User: The target is a toxin Cry1Ac domain D-VI-related protein from Enterococcus hirae, possibly a single domain: MTVNAAQQVTVSDSTVRNAVEAVNNLFTDNTYTTLSPNTTTETIKEARTLILKAVGKCDIVHLSNLCKKAESLLLESTNSVDSAVLNAVEAVNNLFTDNT

The starting antibody Fv is: VH: QVQLVQSGAEVKKPGASVKVSCKASGYTDTVYLNHWVRQAPGQGLEWMGRIFTDDGDTKYAPRLQDRVTMTRDTSTSTVYMELSSLRSEDTAVYYCARLDVGPYEYGIYWGQGTTVTVSS VL: DVVMTQSPLSLPVTLGQPASISCKSSQSVVNYNGNSLLNWFQQRPGQSPRRLIYEASNRDSGVPDRFSGSGSGTDFTLKISRVEAEDVGVYYCMQEGANQNTFGQGTRLEIK

The predicted pose of the binder on its target:
């Protein structure tokens, strides 16, 4: 079974597929709004490496923008955890404050 | 930002080789694509090839494939283009151009150019 | 080998007037999901090249909105809605391929 060779090679090319899969795996779904729990700075860097291998074969700008979004979401997640830690520390400190 | 600084001008005899360097500074991720583009006097741009700095993979323009070699040194953030068996028509300004896909935005950065003159 | 042919090769323009440059490819330019891998570059006198447009119609960062690109398949166009003095230079299209990239021969834009 053969499809348009030019378009099929672009989509089915293992280099393109690897880049697309690596980028998609950074997120929980195709809305690209929530990071997969396994996403780290290392997995984002690996995705960028695979994108660079796909240059000249596909729209790398879209994939690059998704990696940038993943980086931003990861930074937000890190800041949110830091805030939760600070709030927990403050809550513990309040338990030891004398009130009378 | 990434800045690309190329080695200085070269004067060569026909049959010699030239090796041009392109050193990146600023934020320097070690994984990027580096292209080489040359421009003969009064002429247009000619793509020569590119190197992927992750594994050293290269692709060369078919017209130059037998004479061009691109290498990298990740410890110094430097890429090299060597052109052998020089001819007078290789007289040109040689540019390096780096394609990045993050952590900054998708973009392309250019070196200042290196003039190579081949004369007898 | 993909050959990129630009026209005109020389383009004198009055300040404030529009300019249009054609780029034709000998083969269909790589297309992914409707995005043609066709770039436009500007080279001002004495300077390194600068990318203006990627994927036929997307302006690169910092490129004024008077520059626009269009086209698909084998026929592409760069337009400048109102030419300014700083636009003097040579304009190149370039196709991106899996194994090689190819520039057009360039269009010299001059103020007349």

Where do they meet?

Advisor: With each chain numbered sequentially, the heavy chain covers helical target residues including R48, T49, L52 and S64, while the light chain lies mainly along the target's V55 to D59 loop. All structures and binding outcomes here are computed, not measured.

User: The first step is light-chain L37F, where the leucine rests against target G56 and C58. Does it improve or worsen binding?

Advisor: It greatly worsens predicted binding. F37 also reaches target K57, but heavy-chain V101 loses its backbone hydrogen bond to target S64. The larger ring may shift the whole antibody.

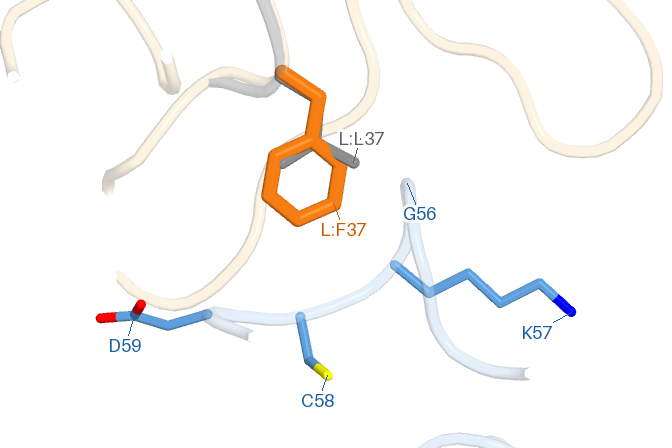
Light-chain L37F by target G56 to D59, with the old side chain gray, the new one orange and target residues blue. Dashes in these pictures mark polar contacts in a single prediction; a bond that most other predictions lack is treated as absent in the text.

User: Light-chain G97 grazes target V55 and G56. True or false: G97A binds about as well as the current lead?

Advisor: False; it is predicted to bind far worse. A97 only brushes G56, and light-chain Y32 and L37 lose contacts with that loop. There may be little room for a side chain here.

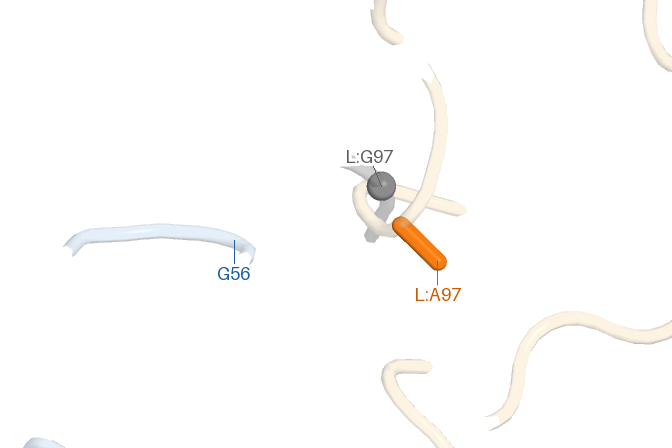
Light-chain G97A beside target G56.

User: Light-chain V30 leans on target K57. Does V30L enhance binding?

Advisor: No, it reduces modelled binding. L30 merely skims target G56, and light-chain Y32 trades target V16 and D59 for K57. The longer side chain probably displaces its own loop.

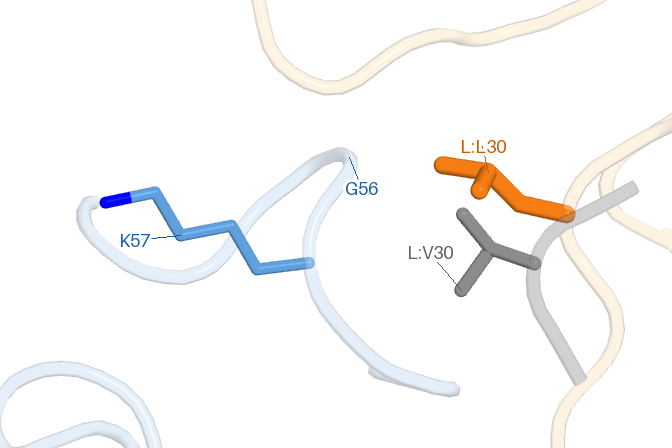
Light-chain V30L near target G56 and K57.

User: The next step pairs heavy-chain L99W with light-chain G97L. L99 contacts target V55, and G97 grazes V55 and G56. Is the interaction likely to be reinforced?

Advisor: No, it is predicted to be severely undermined. No reliable pose emerges. Crowding around V55 is plausible, but neither change can be singled out.

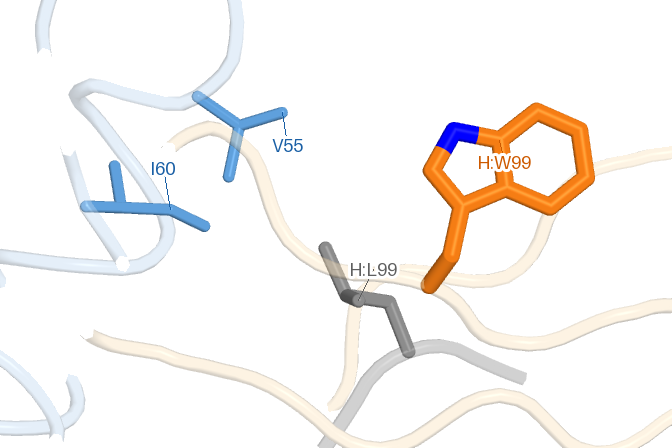
Heavy-chain L99W, overlaid on the earlier pose, with target V55 and I60.

User: Heavy-chain Y32 brushes target L52, while heavy-chain F52 covers target T49, L52 and K53. Do Y32R and F52Q together improve or worsen binding?

Advisor: They worsen predicted binding. R32 stays marginal, while Q52 keeps target L52 and hydrogen-bonds to the T49 backbone. Polar contacts form nearby, but heavy-chain L99 and Y106 lose target V55 and I60, which may outweigh those gains.

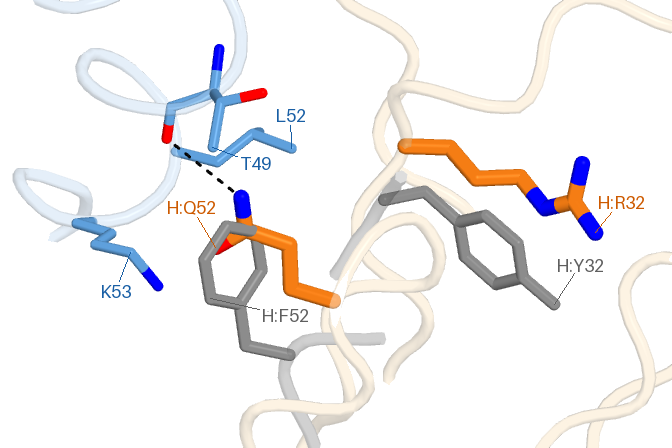
Heavy-chain F52Q and Y32R with target T49, L52 and K53.

User: Light-chain N35 hydrogen-bonds to target D59. True or false: N35R and the current lead bind about equally?

Advisor: True, as modelled, so the change is not kept. R35 forms a salt bridge with D59, while light-chain E55 loses target V61. The cost of shedding water from the charges may cancel their attraction.

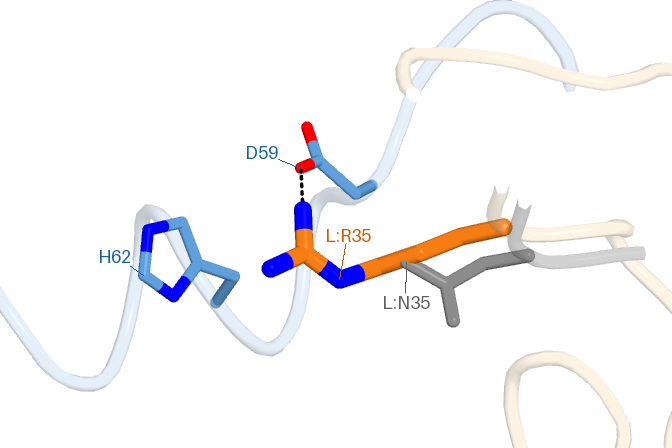
Light-chain N35R with target D59 and H62.

User: Heavy-chain L33 sits against target L52 and V55. Light-chain A98 touches target K57 and shares a backbone hydrogen bond with G56. Does combining L33I and A98V enhance binding?

Advisor: No, predicted binding falls. I33 keeps the same partners, but V98 has no stable target contact. Losing the backbone bond could matter, though this step cannot separate the changes.

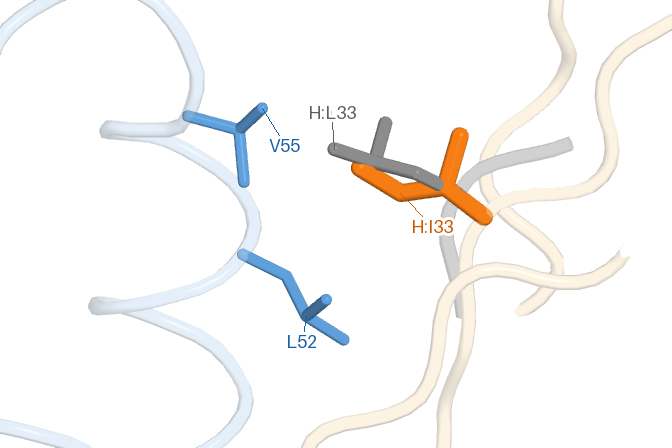
Heavy-chain L33I with target L52 and V55.

User: Heavy-chain Y106 lies on target I60 and V61. Is Y106L likely to reinforce the interaction?

Advisor: No, it is expected to weaken it. L106 retains I60 but loses V61, and the bond from heavy-chain V101 to target S64 disappears. The broad ring probably spans this hydrophobic patch better.

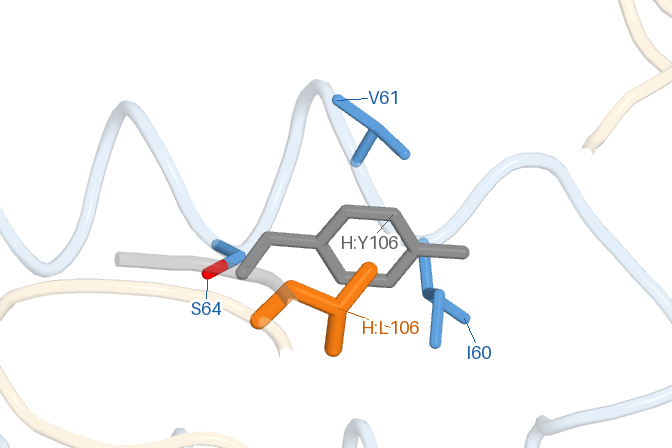
Heavy-chain Y106L with target I60, V61 and S64.

User: Does heavy-chain L33Y, replacing the leucine against target L52 and V55, improve or worsen binding?

Advisor: It worsens predicted binding sharply. The pose is too uncertain to read contacts from, but tyrosine may be too large or polar for this spot.

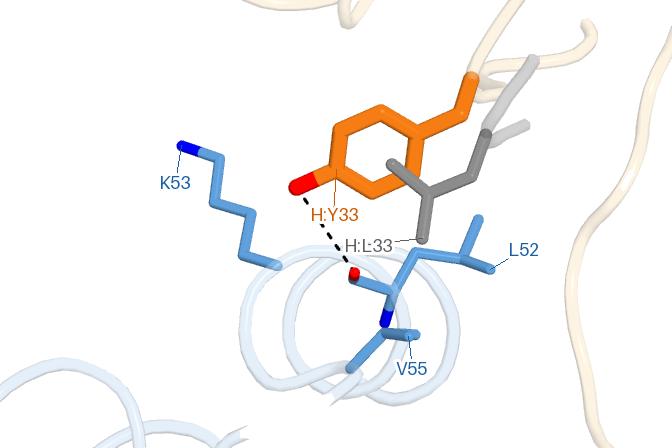
Heavy-chain L33Y with target L52, K53 and V55.

User: This step combines heavy-chain Y106L, where tyrosine covers target I60 and V61, with light-chain N35D, where asparagine bonds to target D59. True or false: binding stays about equal?

Advisor: False; it is computed to be far worse, with no dependable pose. Y106L alone costs less, which suggests that N35D adds harm, perhaps by repelling D59.

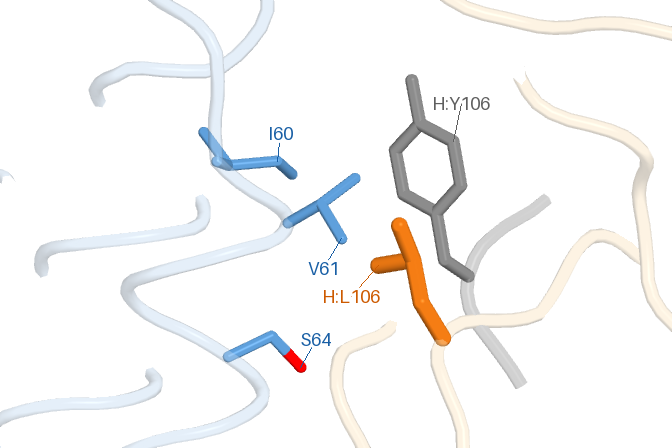
Heavy-chain Y106L near target I60, V61 and S64.

User: Heavy-chain F52 covers target T49, L52 and K53, and light-chain V30 meets target K57. Do F52L and V30T together enhance binding?

Advisor: Yes, they enhance predicted binding, and this becomes the current lead. The new leucine keeps target L52 and K53, and T30 keeps K57. Heavy-chain D54 now hydrogen-bonds to target T49, and heavy-chain V31 reaches target K45 and R48. A smaller hydrophobe may let the helix settle closer while threonine preserves valine's shape, but neither change is tested alone.

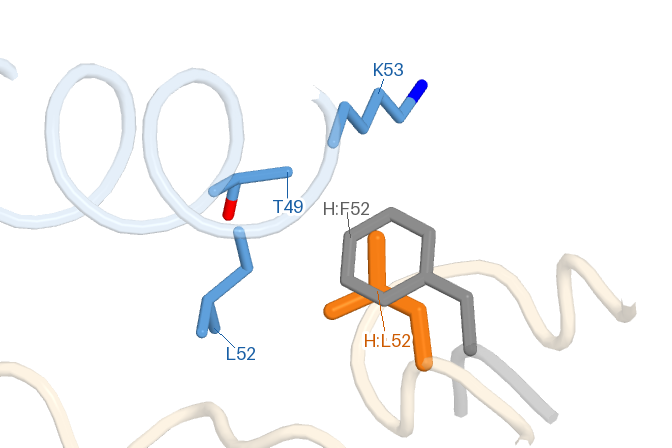
Heavy-chain F52L with target T49, L52 and K53.

User: Light-chain Y32 rests on target V16, C58 and D59, and light-chain G97 skims target V55 and G56. Are Y32R and G97R together likely to reinforce the interaction?

Advisor: No, the prediction is a large loss. R32 only grazes target Q8 and T10, R97 brushes G56, and light-chain N35 loses its bond to D59. Lost aromatic packing and crowding could both contribute.

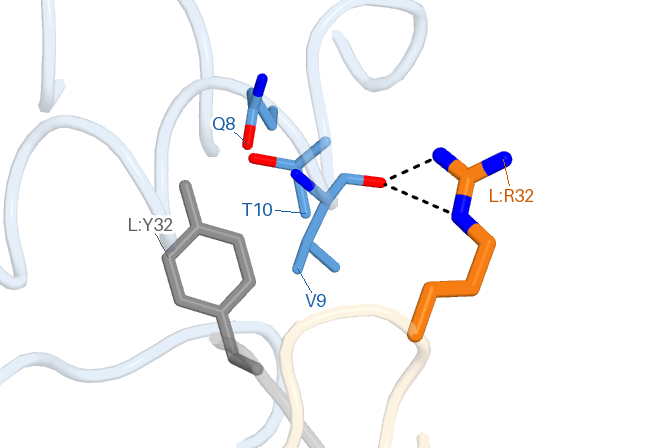
Light-chain Y32R with target Q8, V9 and T10.

User: In the current lead, heavy-chain L33 still contacts target L52 and V55. Does L33I alone improve or worsen binding?

Advisor: It worsens modelled binding. I33 holds those partners, but heavy-chain V31 loses target K45 and R48, and heavy-chain D54 loses its bond to target T49. Branching nearer the backbone may nudge these loops away.

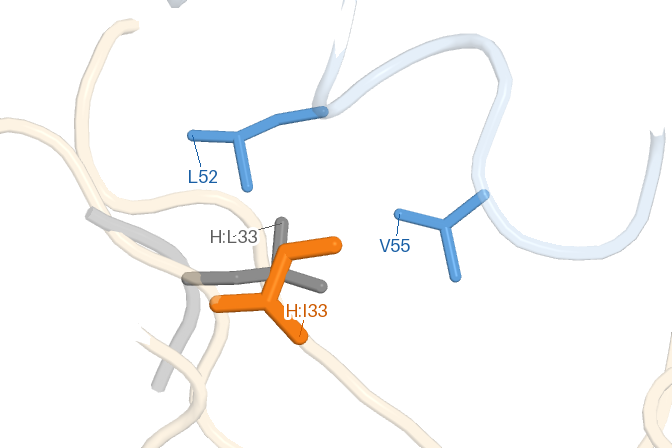
Heavy-chain L33I beside target L52 and V55.

User: Light-chain A98 touches target K57. True or false: A98L binds about as well as the current lead?

Advisor: False; it is predicted to bind worse. L98 still touches K57, while heavy-chain V31 loses target R48. The local contacts do not explain the drop.

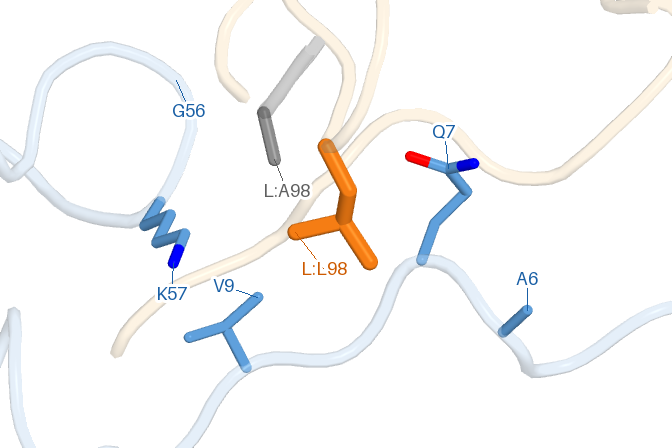
Light-chain A98L with target A6, Q7, V9, G56 and K57.

User: Heavy-chain Y104 makes only glancing contact with target K68. Does Y104L enhance binding?

Advisor: Yes, predicted binding improves, and the change is kept. L104 lies against target R48, which gains a salt bridge to heavy-chain D100, and heavy-chain P103 reaches target I44 and C67. Heavy-chain V31 and L33 lose target K45 and L52, respectively. Leucine probably suits the hydrocarbon stem of R48 and helps the loop reseat.

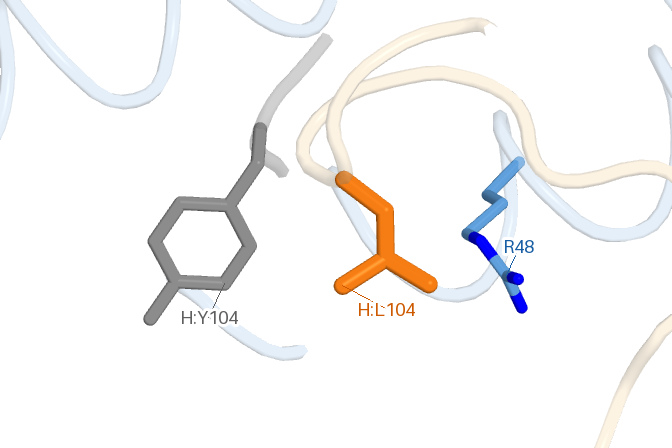
Heavy-chain Y104L with target R48.

User: Which design comes out best?

Advisor: The one carrying heavy-chain F52L and Y104L with light-chain V30T. It is predicted to bind far better than the start, with moderate confidence in its interface.

Its sequence is: VH: QVQLVQSGAEVKKPGASVKVSCKASGYTDTVYLNHWVRQAPGQGLEWMGRILTDDGDTKYAPRLQDRVTMTRDTSTSTVYMELSSLRSEDTAVYYCARLDVGPLEYGIYWGQGTTVTVSS VL: DVVMTQSPLSLPVTLGQPASISCKSSQSVTNYNGNSLLNWFQQRPGQSPRRLIYEASNRDSGVPDRFSGSGSGTDFTLKISRVEAEDVGVYYCMQEGANQNTFGQGTRLEIK

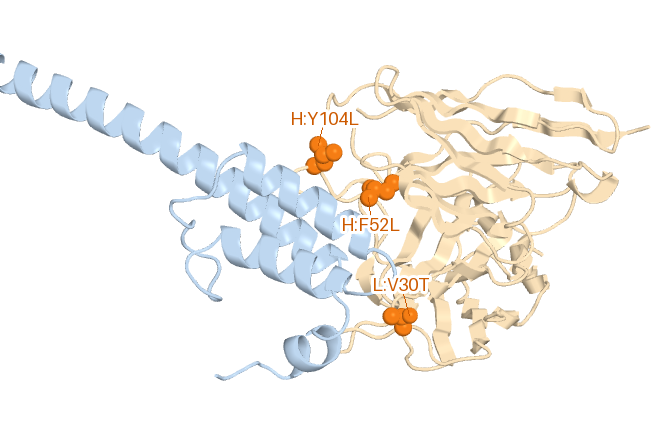
The final complex, with the target pale blue, the binder pale orange and the changed side chains as orange spheres.

User: What does this target want from a binder?

Advisor: Along the target's helices, the predictions favor heavy-chain leucines at 33, 52, 99 and 104, compact V101 and P103, and an aromatic ring at 106. Acidic heavy-chain residues surround that packing: D29 and D100 pair with target R48, D55 with target K53, and E105 with target K68.

At the target's loop, they favor light-chain Y32 and L37 for packing, a hydrogen-bond donor at 35, a valine-sized residue at 30, glycine at 97, and alanine at 98, whose backbone bonds to target G56. They disfavor extra bulk around this loop, isoleucine or tyrosine at heavy-chain 33, and probably an added negative charge facing target D59.